User: What surface does this nanobody cover on its target, a chemoreceptor zinc-binding domain-containing protein from a Bryobacteraceae bacterium?

Target: MDAKVMAKRSELVSMVRRAISSHIRWRAYAQGLVAGVPVTEDKLPVAHTECRFGKWYFGEGMSAFGHLQIFKDIQGPHETLHAVYAQIHELVSRQRLAEAEAKLAQLTAISRTLIEQLELLEAEVGSR

Starting nanobody: EVQLVESGGGLVQAGGSLRLSCVASGITLGGQTFAWYRQPPGNERDWVATIVTIGHVLADSVKGRFTVSRDNAKNTLYLQMNSLEPEDTATYYCWDFYNKIWGQGTLVTVSS

Predicted complex (target, then binder):
Amino acid sequence: MDAKVMAKRSELVSMVRRAISSHIRWRAYAQGLVAGVPVTEDKLPVAHTECRFGKWYFGEGMSAFGHLQIFKDIQGPHETLHAVYAQIHELVSRQRLAEAEAKLAQLTAISRTLIEQLELLEAEVGSR
Amino acid sequence: EVQLVESGGGLVQAGGSLRLSCVASGITLGGQTFAWYRQPPGNERDWVATIVTIGHVLADSVKGRFTVSRDNAKNTLYLQMNSLEPEDTATYYCWDFYNKIWGQGTLVTVSS
């Protein structure tokens, strides 16, 4: 196996596992927001392109794996999750809690889809 | 039976506009999450937009040119496409996140 190929696969697996863990945490942060738990500054909304996974996804990740449908399928759920989290944060800051709670159910469904797709990507590349 | 049916595609010159519709039957749009995707000829499917209960998210490649909306009374999603470019040529699909169902697609061809 070419060392460069092994390094790219190892980088993908590491990035995918971190992305799964961090985006599970975003769901938990959203649950806390709706329950009235204040967020610290490091849990404030961030653009999908500016999280650690997003920087990799639109950079080196896209160059190496952008030809794979399962890789491209990550973009929609990932961007949507970040946008909906920001919407929940905004609604809570304006005391629109019933609307924030309704969006939390949507965030949960989007998070499941994102994590399932990340797991498929890990399996596809990890088996190569 | 749950179905999504896209329409409104066609041939348009660069710089032109089209409005696509996605009519849902057997499901209610309200309270659900849907998306628009497109597949250029001979290429992989790209995400275009997600429509949530309140608001939407657009892919960067279409921001400023495309808008999305829904009419819950007509159970219809819309994709308004302005300032079309040849690179927007694709079959456009709507996608139901909950039921994991695609529509059949509507072809948009943008010529120079």
């Amino acid at each position: 196996m070419d060392a460069k190929v092994m390094a790219k696969r190892s980088e993908l697996v590491s990035m995918v596992r971190r992305a799964i863990s961090s985006h599970i945490r975003w769901r938990a942060y959203a649950q806390g927001l709706v329950a009235g738990v204040p967020v610290t500054e490091d849990k404030l909304p961030v653009a999908h392109t500016e999280c650690r996974f997003g920087k990799w996804y639109f950079g080196e990740g896209m160059s190496a794996f952008g030809h794979l449908q399962i890789f491209k399928d990550i973009q929609g759920p990932h961007e949507t999750l970040h946008a909906v989290y920001a919407q929940i944060h905004e609604l809570v800051s304006r005391q629109r809690l019933a609307e924030a709670e309704a969006k939390l159910a949507q965030l949960t469904a989007i998070s499941r889809t994102l994590i399932e797709q990340l797991e498929l990507l890990e399996a596809e590349v990890g088996s190569r | 039976e749950v179905q999504l049916v896209e329409s409104g595609g066609g041939l348009v010159q660069a710089g032109g506009s089209l409005r696509l519709s996605c009519v849902a039957s057997g499901i209610t749009l309200g309270g659900q999450t849907f998306a628009w995707y497109r597949q250029p000829p001979g290429n992989e499917r790209d995400w275009v937009a997600t429509i949530v209960t309140i608001g939407h998210v657009l892919a960067d490649s279409v921001k400023g040119r495309f808008t999305v909306s829904r009419d819950n009374a007509k159970n219809t999603l819309y994709l308004q496409m302005n300032s079309l470019e040849p690179e927007d040529t694709a079959t456009y699909y709507c996608w139901d996140f909950y039921n994991k169902i695609w529509g059949q697609g509507t072809l948009v061809t943008v010529s120079s």

Reply: The site is a mostly helical face with a short adjoining loop. All structures here are computed, and calculation alone decides whether a mutation strengthens, weakens or maintains binding. Numbering runs sequentially along each chain, without an antibody scheme. Each candidate is built on and compared with the reference, the best design so far.

User: What about V to T at position 52 with V to F at position 57, in the binder's CDR2?

Reply: The calculation disfavors the pair. Neither it nor the starting design docks reliably, so contacts offer no explanation.

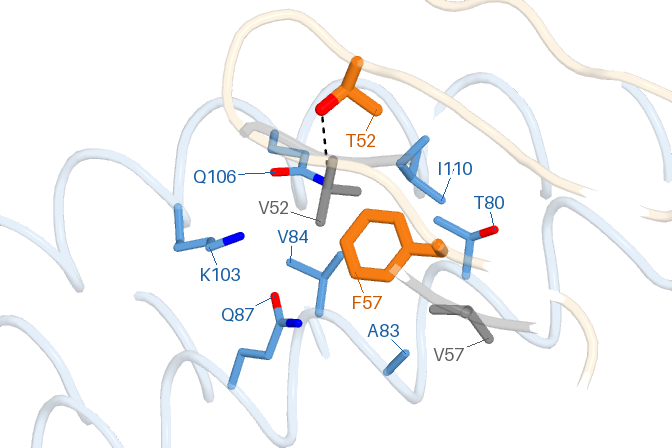
Binder positions 52 (V to T) and 57 (V to F) near target T80, A83 and V84, with old side chains gray, new ones orange and target residues blue. In every panel, a dashed line is a polar contact in that particular model; the description keeps to bonds found in a majority of the models.

User: And F to M at position 97 with Y to T at position 98, in CDR3?

Reply: This candidate is strongly favored and becomes the reference. A credible pose emerges, with M97 against target T113 and T98 making no lasting contact. Flexible methionine may fit the helix better than a ring, but either mutation could be responsible.

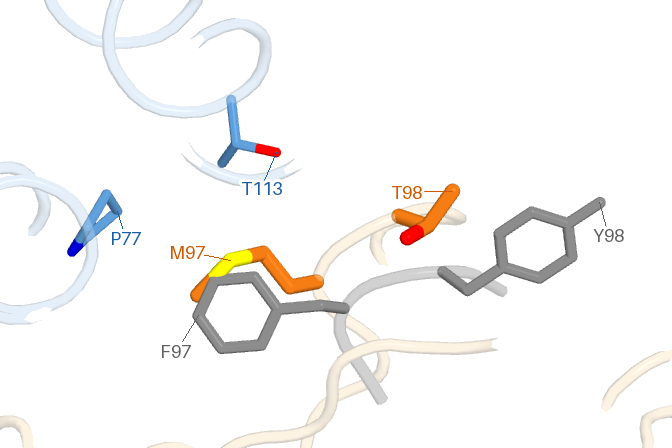
Positions 97 (F to M) and 98 (Y to T), with target P77 and T113.

User: What does G to D at position 55, in CDR2, do?

Reply: It is disfavored. Where glycine had no stable partner, D55 forms a salt bridge with target K103, and binder V52 gains contact with target V84. However, binder I54 loses its backbone hydrogen bond to K103, which may outweigh those gains.

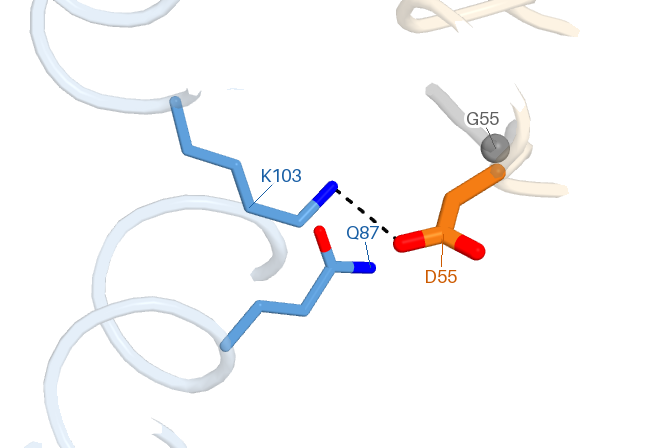
G to D at position 55, with target Q87 and K103.

User: How about T to G at position 53?

Reply: The calculation disfavors it too. T53 hydrogen-bonds to target Q106, whereas glycine only grazes it, and binder I54 again loses its bond to K103. Removing the side chain probably loosens the loop.

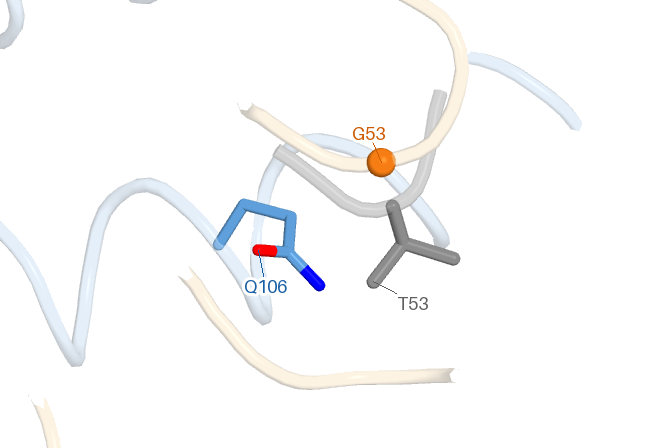
T to G at position 53, with target Q106.

User: Next, I to T at position 54 with A to E at position 59?

Reply: These CDR2 mutations are heavily disfavored, leaving no dependable pose. In the reference, I54 bonds to target K103 and A59 brushes target E79. A glutamate beside E79 might be repelled, though neither mutation is isolated.

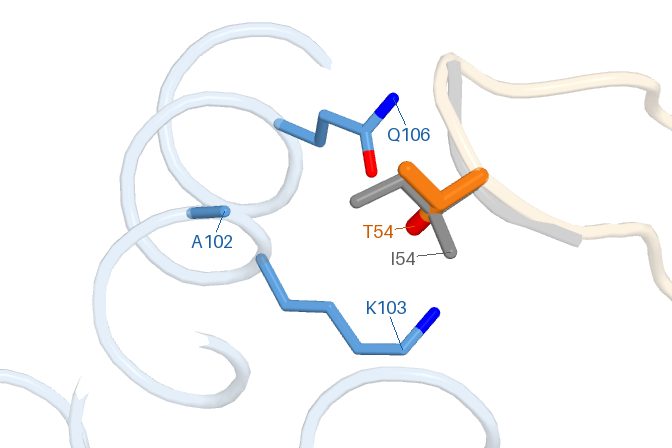
I to T at position 54, laid onto the earlier pose, with target A102, K103 and Q106.

User: And T to N at position 50 with T to Q at position 53?

Reply: The calculation strongly disfavors this candidate. Binder T50 normally nestles against and hydrogen-bonds to target T80, while T53 bonds to Q106. With the amides, docking becomes uncertain, so polarity alone seems insufficient at one or both positions.

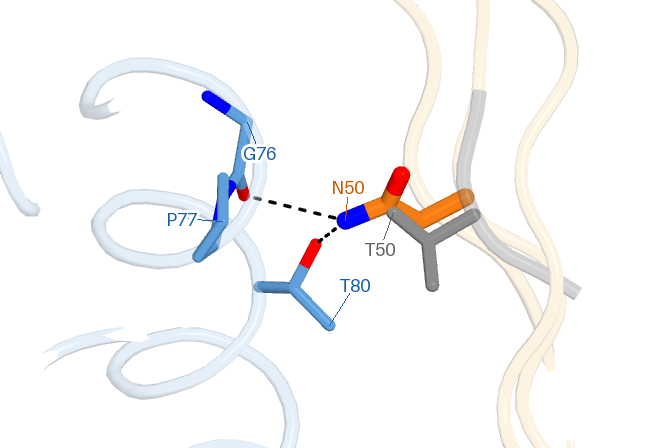
T to N at position 50, with target G76, P77 and T80.

User: What about I to L at position 54?

Reply: The result is neutral, and the reference stays. Leucine keeps the hydrogen bond to target K103, as expected for a bond made through the backbone.

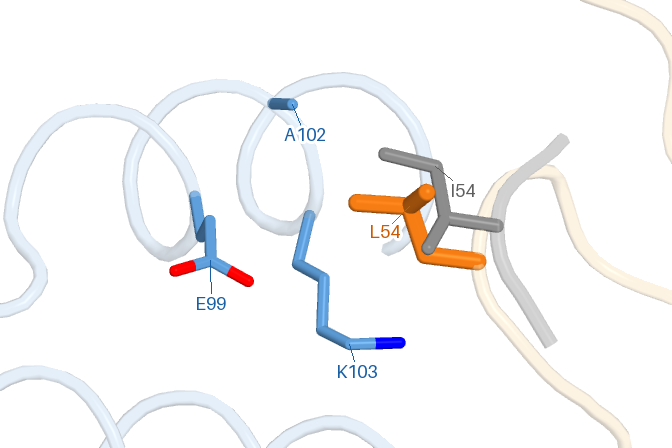
I to L at position 54, with target E99, A102 and K103.

User: Suppose I to G at position 54 accompanies G to D at position 55?

Reply: The combination is favored and becomes the reference. G54 has no persistent contact, but binder T53 takes over the backbone bond to target K103, while D55 lies against and hydrogen-bonds to target Q87. Since D55 alone is disfavored, the neighboring glycine may let the loop bend to accommodate it.

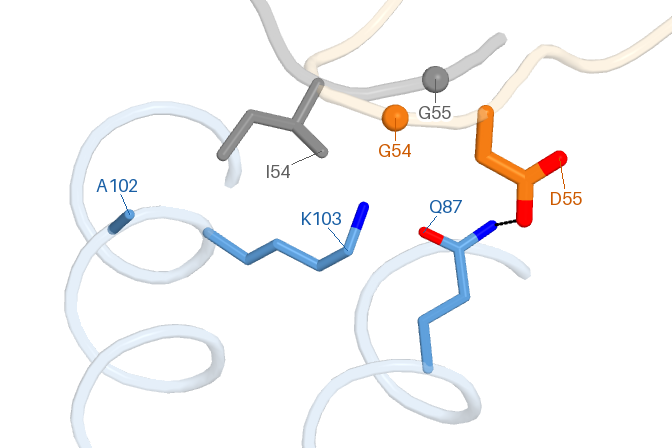
Positions 54 (I to G) and 55 (G to D), with target Q87, A102 and K103.

User: Then D to Q at position 55 with M to S at position 97?

Reply: They are sharply disfavored. Q55 still touches target Q87 but loses the hydrogen bond. M97 rests on target I110 and T113 in this reference, while the shorter serine scarcely reaches T113. Either loss could matter.

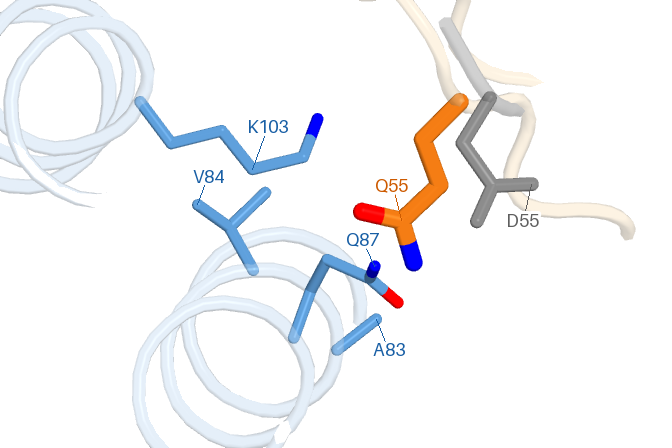
D to Q at position 55, with target A83, V84, Q87 and K103.

User: What if V to D at position 52 joins D to Q at position 55?

Reply: Again the calculation strongly disfavors the pair, and no trustworthy pose remains. V52 normally sits against target V84 and Q106, where burying a charge could be costly. Losing D55's bond to Q87 may also contribute.

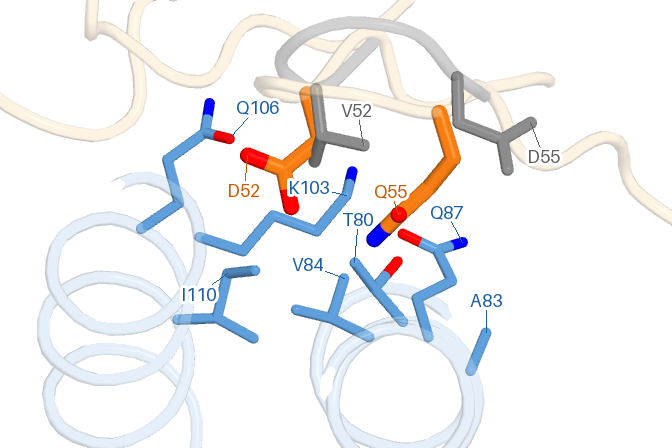
Positions 52 (V to D) and 55 (D to Q), laid onto the earlier pose, with target V84, Q87 and Q106.

User: How does K to N at position 100, in CDR3, fare?

Reply: It is favored and carried forward as the reference. Lysine's salt bridge with target E116 disappears, and asparagine only skims target Q117. Binder V52, D55 and V57 also lose some packing. Yet framework Y37 now leans on target D73 and hydrogen-bonds to the backbone of D73 and G76, suggesting that the binder settles into a better seat.

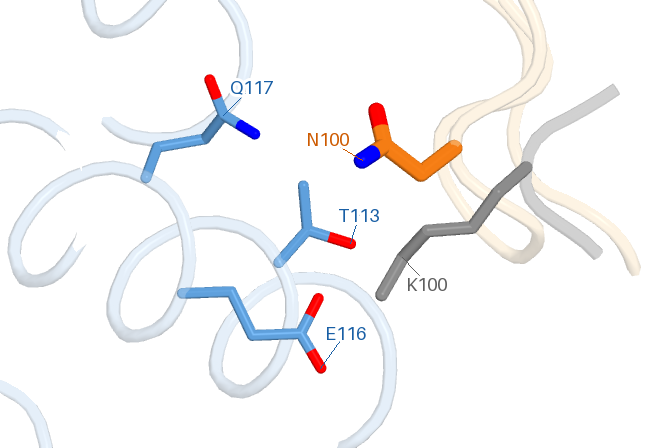
K to N at position 100, with target T113, E116 and Q117.

User: And T to I at position 33, in CDR1, with T to D at position 53?

Reply: The calculation is indifferent, so neither is kept. T33 hardly meets target I110, whereas isoleucine presses against both A109 and I110. D53 preserves threonine's backbone bond to Q106. Binder V52 regains contact with Q106, and D55 pairs with target K103, without a net predicted benefit.

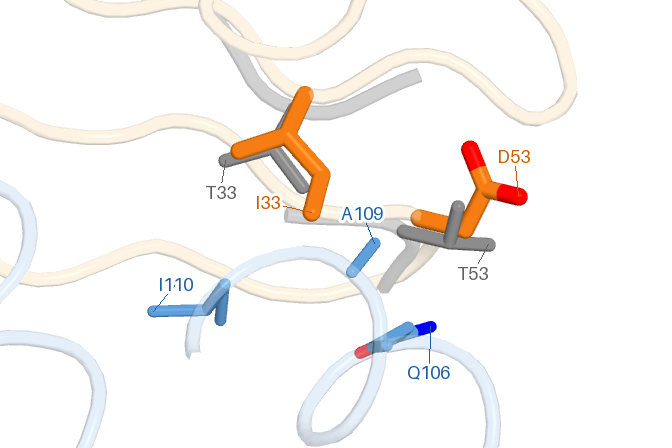
Positions 33 (T to I) and 53 (T to D), with target Q106, A109 and I110.

User: What about F to L at position 34, in CDR1, with T to D at position 53?

Reply: This is also neutral. Neither residue at 34 engages the target consistently, and D53 only brushes target Q106. Binder V52 gains packing against V84 and Q106, while D55 trades its Q87 hydrogen bond for a K103 salt bridge, perhaps an even exchange.

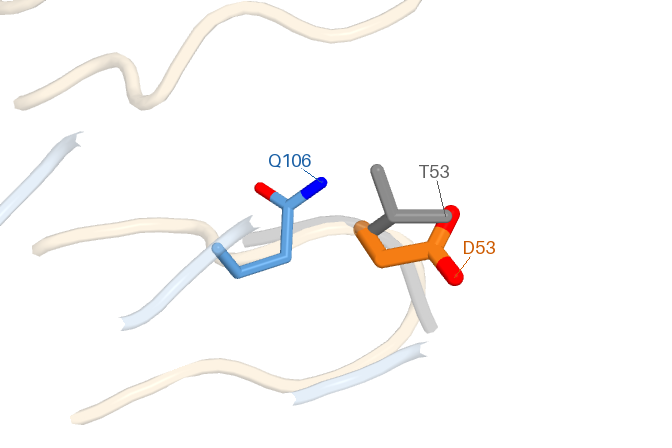
T to D at position 53, with target Q106.

User: And T to D at position 53 alone?

Reply: It is neither favored nor disfavored, and the reference stands. The backbone bond to target Q106 persists, and binder D55 adds the K103 salt bridge. This suggests that the accompanying CDR1 mutations also have little effect.

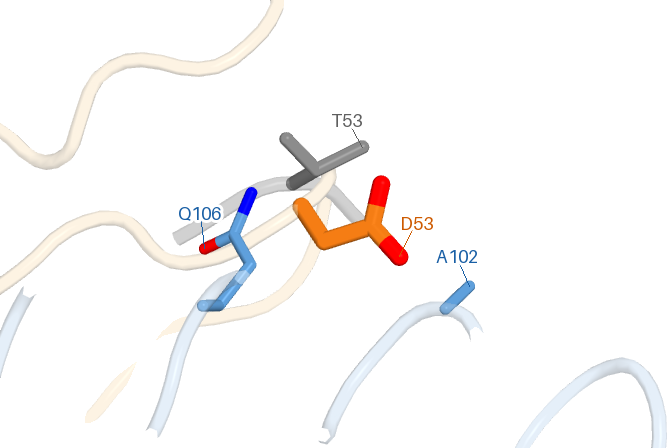
T to D at position 53, with target A102 and Q106.

User: How about T to K at position 33 with V to I at position 52?

Reply: The calculation strongly disfavors them. The original residues lightly touch target I110, with V52 also near T80 and Q106. The binder now adopts another pose, with K33 forming a salt bridge to target E116 and I52 against A109. These contacts apparently cannot replace the earlier fit.

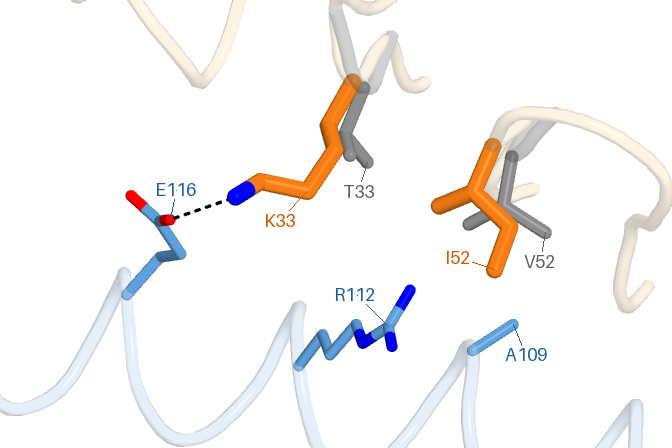
Positions 33 (T to K) and 52 (V to I), with the old binder laid onto the new pose beside target A109, R112 and E116.

User: And M to Q at position 97 with N to S at position 100?

Reply: This pair is heavily disfavored. M97 lies against target P77 and T113, with a backbone bond to T113, but glutamine retains only the T113 packing. S100 loses the faint Q117 contact. Binder D55 regains packing with Q87, while Y37 releases D73 and G76. The blame cannot be divided between the mutations.

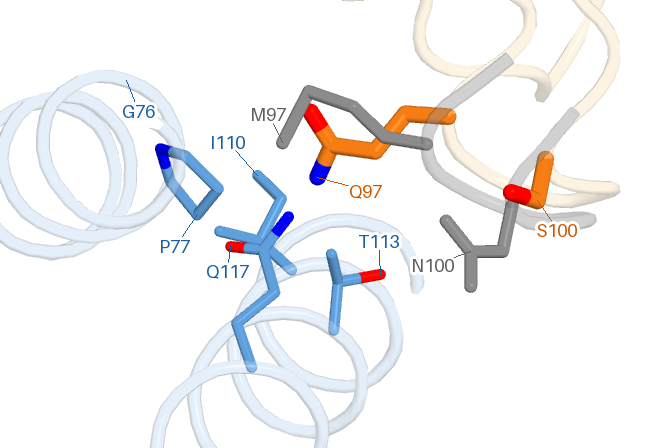
Positions 97 (M to Q) and 100 (N to S), with target G76, P77, I110, T113 and Q117.

User: Which design comes out best, and what does this target want?

Reply: The reference carrying G54, D55, M97, T98 and N100 is strongly favored over the start, with a confidently predicted interface.

Final nanobody: EVQLVESGGGLVQAGGSLRLSCVASGITLGGQTFAWYRQPPGNERDWVATIVTGDHVLADSVKGRFTVSRDNAKNTLYLQMNSLEPEDTATYYCWDMTNNIWGQGTLVTVSS

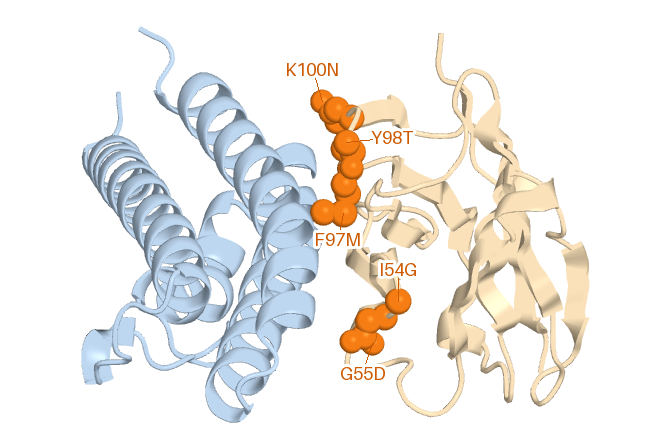
The final complex, target pale blue and binder pale orange, with side chains that differ from the start as orange spheres.

The predictions favor nonpolar bulk against target P77 and T113, supplied by CDR3 W95 and M97. In CDR2, they favor compact polar residues: T50 bonding to target T80, T or D at 53 reaching Q106, and D55 bonding to Q87 with glycine beside it. Binder V57 covers target A83.

The framework carries much of the modelled interface, although its residues are never varied. Aromatic Y37 and W102 meet target D73, and W47 covers Q75, G76 and E79. Binder R45 and D46 form salt bridges with target D73 and K72, respectively.

The predictions caution against glycine at 53 and, from paired mutations only, against charge at 52, glutamine at 55, polar residues at 97 or replacing T50. They also discourage chasing salt bridges to K103 or E116 at the expense of the surrounding fit.